# Designing a minibinder for a stress responsive A/B barrel domain protein

The target is a stress responsive A/B barrel domain protein from Planctomycetia.

Target sequence: MKNRSRQITIAAALFAAFVVAIQYSDRPHAEEKESGSMIVHDVYFTLKDDSAQEQQRLVDACKKYLQDHPGVVFFAAGLRVPDFKREVNDQNFHVGLHVIFDSRKAHDDYQVAPKHLQFIEECKGNWDKVRVFDTVAEK

Starting binder sequence: VYHFHNSEDFYKRARQLLKRAQKALKKAKKAGKQKTKEYKILKKFIKALKNPDPKNKEYFFLLYI

Modelled complex:
């Protein structure tokens, strides 16, 4: 009987199962896209003081704090387009923030980045409503 | 006024961010950045995440924006 051959085969099977379990467990969800999937992070702000000056102040803060994070491949911040008033155009926001990350990791790192935390601390006092839409974008 | 309808999701999110923030703090410490403003902000964030409060609007901003 070749016990060494069986032990090697069993170890290989356990290693393969362990590798699969690590991949499955180390990712937040089994159905999540591979590391090549992008995350689209869309944020819509309604302000307590909705003056033009305060709207522009928030846009400027978005640019100051948020655009230079690792893995950001697209960044835009700006005002709601004032003359886009079709029935499907939501009118209930003042400022849009749009960030595309090249990976889930880049998004998660952004969430805890000091500049992101500074942005929240500086700006949150004037936020009335904030809506966030996160999309897994297929490449 | 924000209300957290599912407090299980709130605490799960707080634990996820806490783990990631602690990893980031360790990396910054290894890089010799303990005296920076950024490091101090991250420590404050970690302290907040260790005692999360689902009834406090400020935690909504920290966890989800």
């Amino acid at each position: 009987m070749k016990n060494r051959s069986r032990q090697i085969t069993i170890a290989a099977a356990l290693f393969a199962a362990f590798v699969v379990a690590i991949q499955y467990s180390d990712r937040p969800h089994a159905e999540e896209k591979e590391s090549g999937s992008m995350i689209v992070h869309d944020v819509y702000f309604t302000l307590k003081d909705d003056s033009a000056q305060e709207q522009q102040r928030l846009v400027d803060a978005c640019k100051k704090y948020l655009q230079d994070h690792p893995g950001v491949v697209f960044f835009a911040a700006g005002l709601r387009v004032p003359d886009f008033k079709r029935e499907v155009n939501d009118q209930n926001f003042h400022v849009g923030l749009h960030v595309i990350f090249d990976s889930r990791k880049a998004h998660d790192d952004y969430q805890v980045a000091p500049k992101h935390l500074q942005f929240i601390e500086e700006c949150k006092g004037n936020w009335d409503k904030v809506r966030v839409f996160d999309t897994v974008a297929e490449k | 006024v924000y209300h957290f309808h599912n407090s299980e999701d709130f605490y799960k999110r707080a634990r996820q961010l806490l783990k990631r923030a602690q990893k980031a703090l360790k990396k910054a410490k290894k890089a010799g950045k303990q005296k920076t403003k950024e490091y101090k902000i991250l420590k404050k964030f970690i302290k907040a995440l260790k005692n999360p409060d689902p009834k406090n609007k400020e935690y909504f901003f920290l966890l989800y924006i």

All structures and changes in binding described here are computed predictions, not measurements.

## Helix 3 and the edges of the interface

In round 1, the complex between the target and the E58K/F61Y variant is predicted to be about as tight as the starting one. In the binder's helix 3, E58 forms a salt bridge with target K124, which the new lysine only grazes. Y61 lies against target K124, W127 and V130, as the phenylalanine does. The pose shifts, and binder L17 loses touch with target Q111. Either the salt bridge matters little or the tyrosine offsets its loss. The starting design remains the current lead.

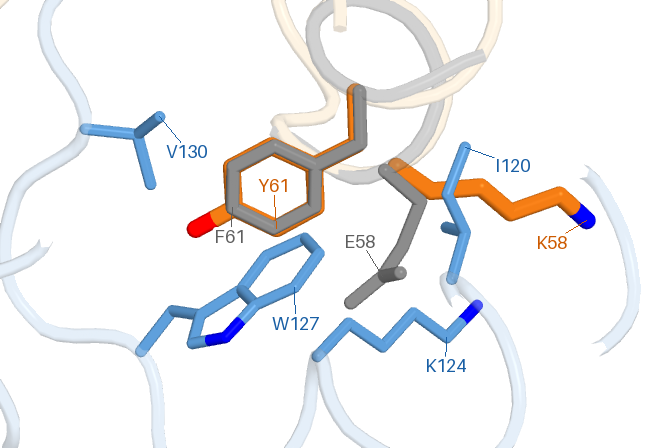
E58K/F61Y near target K124, W127 and V130, with old side chains in gray, new ones in orange and target residues in blue. These views use one predicted model apiece and draw its polar contacts as dashes; the text counts only contacts that most of the models share.

With K12M/K37H introduced in round 2, the predicted affinity holds steady. Binder position 12, in helix 1, has no lasting target contact as either residue, and position 37, in helix 2, only brushes target Q118. Binder L17 again leaves target Q111 without evident cost. Neither edit is kept.

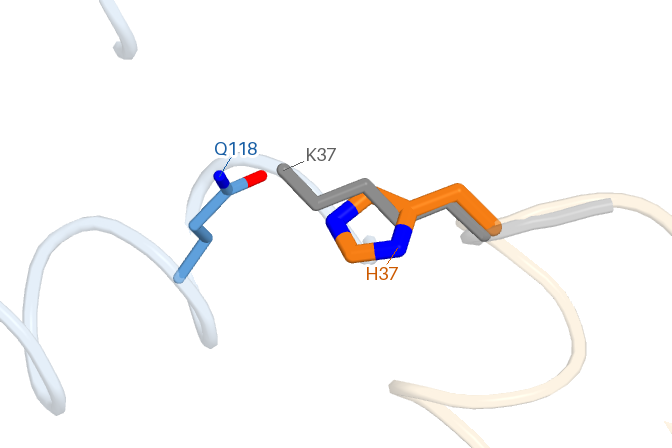
K37H beside target Q118, with the old binder overlaid on the new pose.

After L63F in round 3, the modelled complex stays about as strong as before. Both side chains, on the binder's helix 3, make only glancing contact with target Q111, so the ring probably has little to bury itself against. The pose shifts and binder I65 reaches target F45, but the current lead is unchanged.

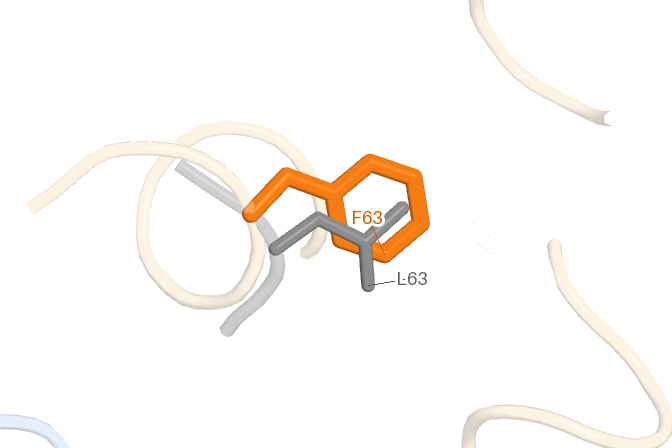
L63F, with no target residue close enough to be drawn.

## Helix 1 and the target's D108, D109 and V112

In round 4, the R20K/I41N variant is predicted to bind less tightly than the current lead. Binder R20, in helix 1, rests on target D108 and V112 and forms salt bridges with D108 and D109. Binder I41, in helix 2, lies against target L117 and Q118. The variant has no reliable pose, so its contacts are unknown. Placing a polar asparagine against a leucine is a plausible cost, but the two edits cannot be separated, and both are dropped.

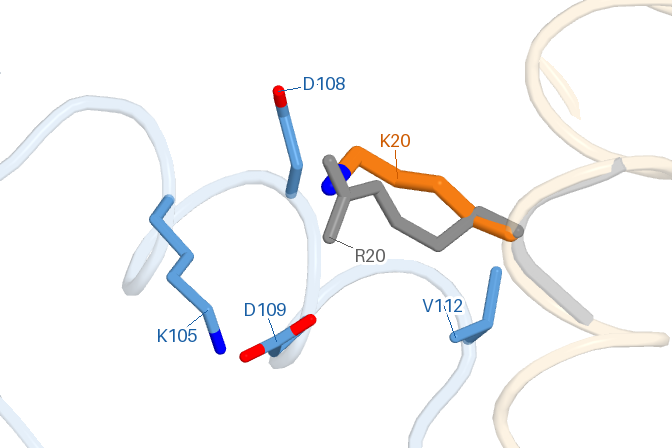
R20K near target K105, D108, D109 and V112, with the variant overlaid on the earlier pose.

With A21N introduced in round 5, the predicted affinity falls. The methyl group of binder A21 sits against target V112, and with asparagine there the binder can no longer be placed with confidence. A larger, polar side chain probably fits poorly against this hydrophobic surface. Alanine stays.

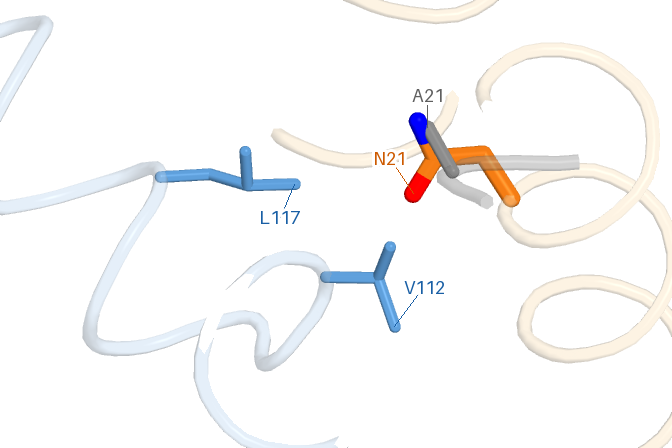
A21N beside target V112 and L117.

Owing to R20I in round 6, the modelled complex strengthens. The isoleucine gives up the arginine's salt bridges but still rests on target D108 and V112, and it removes a positive charge from beside target K105. Elsewhere, binder Q16 gains a hydrogen bond to target D108, while binder L62 gains a backbone hydrogen bond to target Q111 and contact with I120. Compact hydrophobic packing seems to suit this spot better than charge pairing, perhaps because exposed salt bridges compete with water. This variant becomes the current lead.

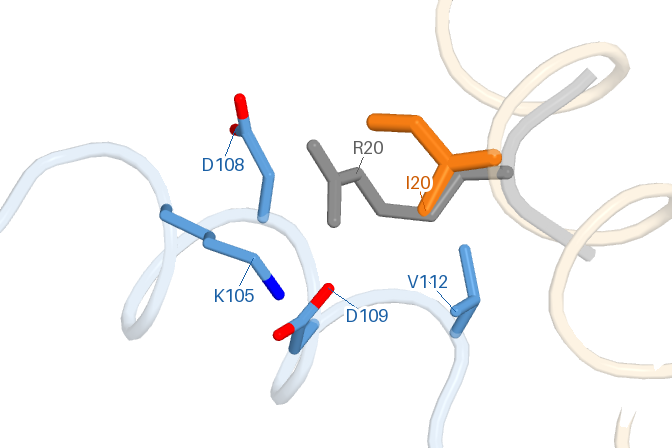
R20I among target K105, D108, D109 and V112.

In round 7, the A21L variant is predicted to bind far less tightly than the current lead. Binder A21's contact with target V112 again gives way to an uncertain pose. Leucine is hydrophobic, so polarity alone cannot explain both results at this position. The likelier common cause is size, with helix 1 lying too close to the target for a bulkier side chain. The edit is discarded.

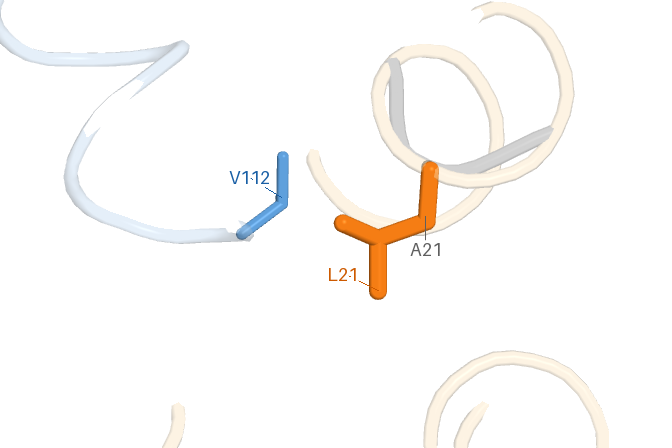
A21L beside target V112, with the variant overlaid on the earlier pose.

With A24K introduced in round 8, the predicted affinity rises sharply. Binder A24, a helical turn beyond positions 20 and 21, makes no persistent contact. Lysine is long enough to lie against target D109 and V112 and form a salt bridge with D109, which lost its partner R20 in round 6. This combination of packing and charge pairing apparently outweighs both the nearby positive charge of target K105 and binder L62's lost contact with target I120. A24K joins R20I in the current lead.

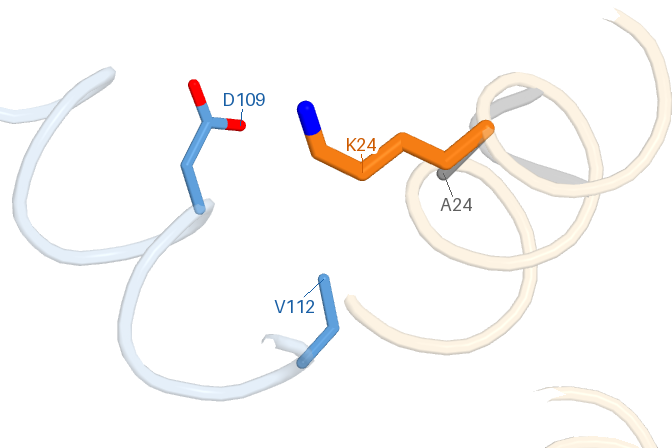
A24K beside target D109 and V112, with the old binder overlaid on the new pose.

## Helix 2 and the ends of the binder

Following L42K in round 9, the modelled complex is about as strong as before. In the binder's helix 2, L42 only skims target V112, whereas the lysine leans on target P114. The position is probably peripheral enough for the charged tip to stay in water. The edit is not carried forward.

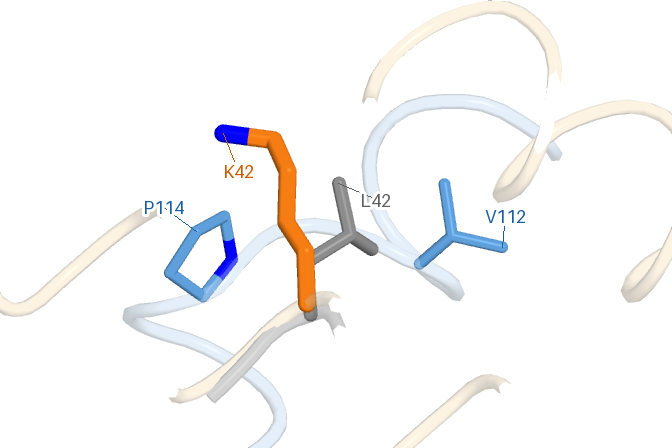
L42K near target V112 and P114.

In round 10, the F4L variant is predicted to bind about as tightly as the current lead. Position 4 lies in the binder's N-terminal loop, and neither residue stays in contact with the target, so the ring has no evident binding role. F4 is retained.

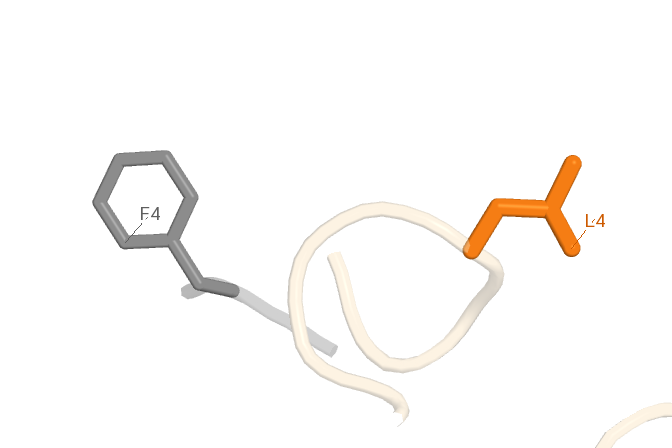
F4L, with the old binder overlaid on the new pose and no target residue close enough to be drawn.

With F61Y/I65V introduced in round 11, the predicted affinity rises. In the current lead, binder F61 lies against target K124 and W127, and the tyrosine also reaches V130. At the binder's C-terminus, V65 keeps the isoleucine's contacts with target W127 and V130 and its backbone hydrogen bond to H41. It loses the bond to target H116 but adds contact with target F45.

The shorter side chain may settle better against the target's strands. Neither edit can take the credit alone, since F61Y's earlier, neutral result also came with a second edit. Both enter the current lead.

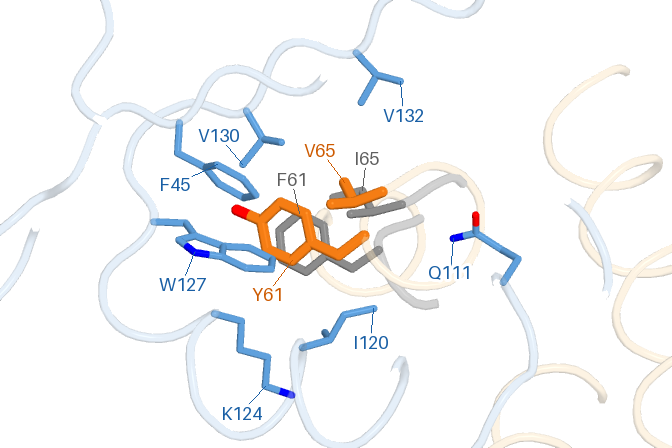
F61Y/I65V among target F45, K124, W127, V130 and V132.

With Y2Q in round 12, the modelled complex keeps about the same strength. Binder Y2 touches target K129 in the starting design, but in the current lead it has no stable contact, and glutamine finds none either. This loop again seems to contribute little, and Y2 stays.

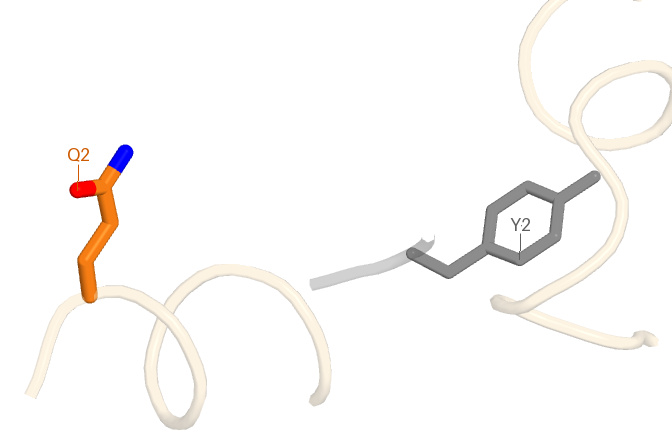
Y2Q, with the old binder overlaid on the new pose and no target residue close enough to be drawn.

## Along the target's helical face

In round 13, the R13A variant is predicted to bind less tightly than the current lead. Binder R13, in helix 1, forms a salt bridge with target D108, while alanine is uncharged and makes no lasting contact. Unlike the salt bridges at position 20, this one is removed with nothing in its place, which probably explains the loss. R13 stays.

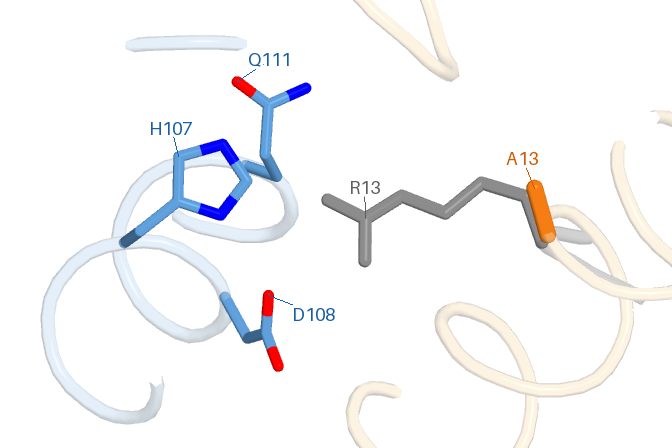
R13A near target H107, D108 and Q111.

With I41T/Y61L introduced in round 14, the predicted affinity falls. Binder I41 covers target P114, L117 and Q118, and the smaller, more polar threonine loses Q118. Leucine at binder position 61 keeps target K124 and W127 but loses V130, and the pose shifts. Both edits thin the packing, so either could be responsible. Neither is kept.

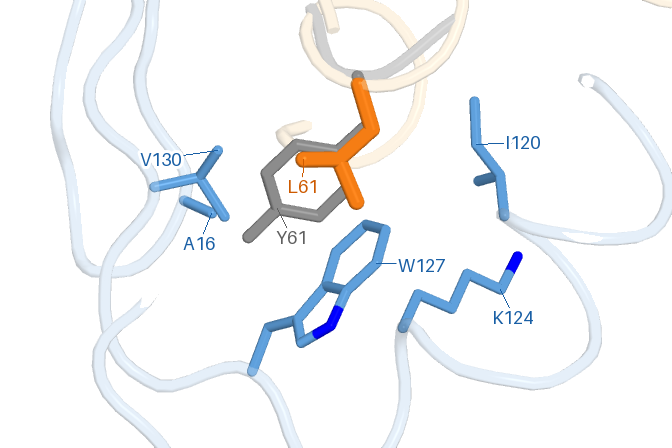
Y61L near target I120, K124, W127 and V130, with the old binder overlaid on the new pose.

After E38D/F45L in round 15, the modelled complex is about as strong as before. In the binder's helix 2, either acidic residue at position 38 rests on target P114. Binder F45 spans target V112 and L117, but leucine reaches only V112.

The binder's C-terminal contacts also rearrange. Y61 gains target I120, and Y64 and V65 make backbone hydrogen bonds to target Q111 and Y110, respectively. Meanwhile, L62 loses its bond to target Q111, and V65 leaves target W127. Gains and losses may roughly cancel, and the current lead stands.

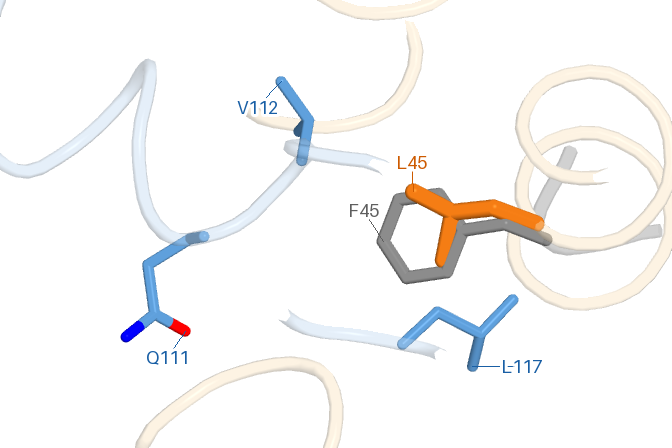
F45L near target Q111, V112 and L117.

In round 16, the R13K/L63I variant is predicted to bind less tightly than the current lead. Binder K13 preserves the salt bridge with target D108 but sits near the like charge of target R104. Binder I63 forms a backbone hydrogen bond to target Q111, which L63 only grazes, while binder L62 loses its own. Repulsion at position 13 could explain the drop, as could the change in helix 3. Both edits are dropped.

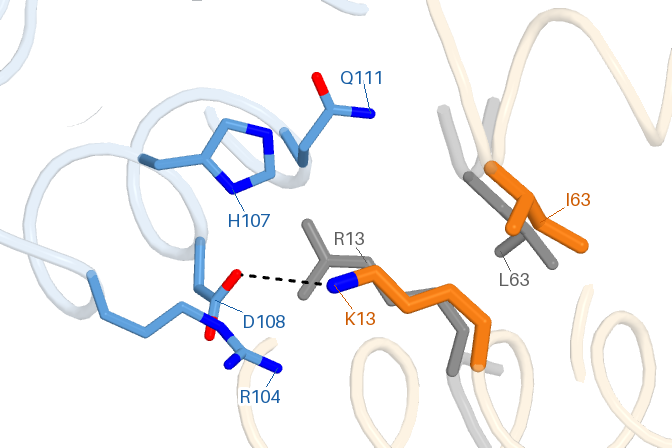
R13K/L63I near target R104, H107, D108 and Q111.

With E38D introduced alone in round 17, the predicted affinity holds steady. The binder's shorter aspartate still rests on target P114, so the extra length of glutamate seems unimportant. This also suggests that F45L costs little in round 15. The current lead keeps E38.

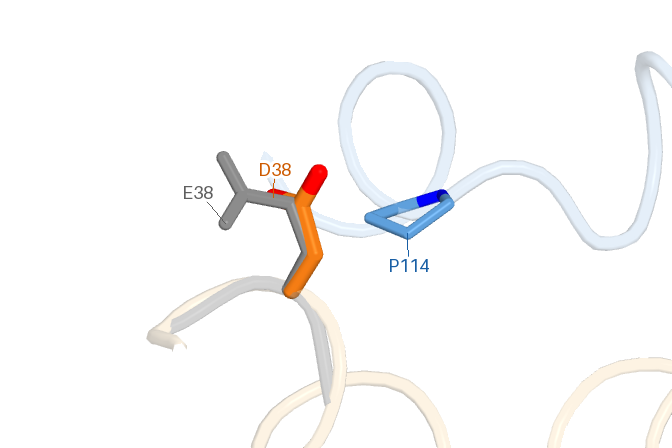
E38D beside target P114, with the old binder overlaid on the new pose.

## What the target wants from a binder

The best design carries R20I/A24K/F61Y/I65V. It has a confidently modelled interface and is predicted to bind far more tightly than the starting design.

Final binder sequence: VYHFHNSEDFYKRARQLLKIAQKKLKKAKKAGKQKTKEYKILKKFIKALKNPDPKNKEYFYLLYV

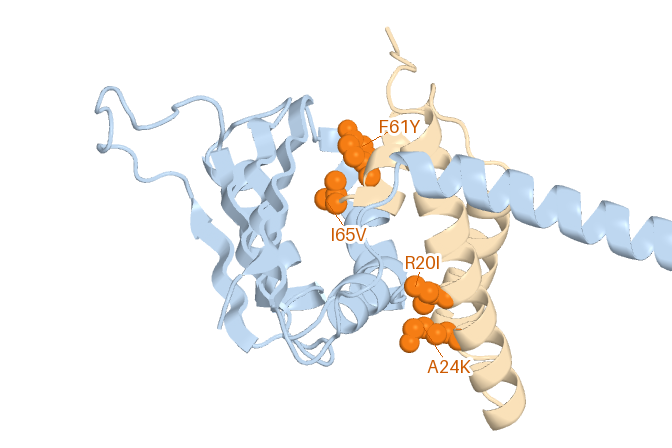
The final complex, with the target in pale blue, the binder in pale orange and the side chains that differ from the start as orange spheres.

On the binder's helix 1, the predictions favor close packing around target V112, flanked by polar contacts. Binder L17 and the small A21 lie on V112, and a hydrophobic isoleucine at position 20 rests on target D108. Binder R13 and Q16 supply a salt bridge and a hydrogen bond to D108, while the long, positive K24 pairs with target D109.

On helix 2, they favor keeping a hydrophobic isoleucine at binder position 41 against target P114, L117 and Q118, although that position is only tested alongside other edits. Binder F45 covers target V112 and L117, with leucine apparently tolerated, and position 38 accepts either acidic residue.

Near the C-terminus, they favor an aromatic Y61 together with a compact V65 against target W127 and V130, with V65 also touching target F45. Backbone hydrogen bonds join binder L62 to target Q111 and binder V65 to target H41. Binder E58 pairs with target K124, but that salt bridge is not shown to be necessary.

The predictions argue most clearly against adding bulk at binder position 21 and against stripping away R13. Less certainly, they disfavor polar residues at position 41, loss of the ring at 61, and lysine at 13. The edits tried at binder positions 2, 4, 12, 37 and 42 make little predicted difference.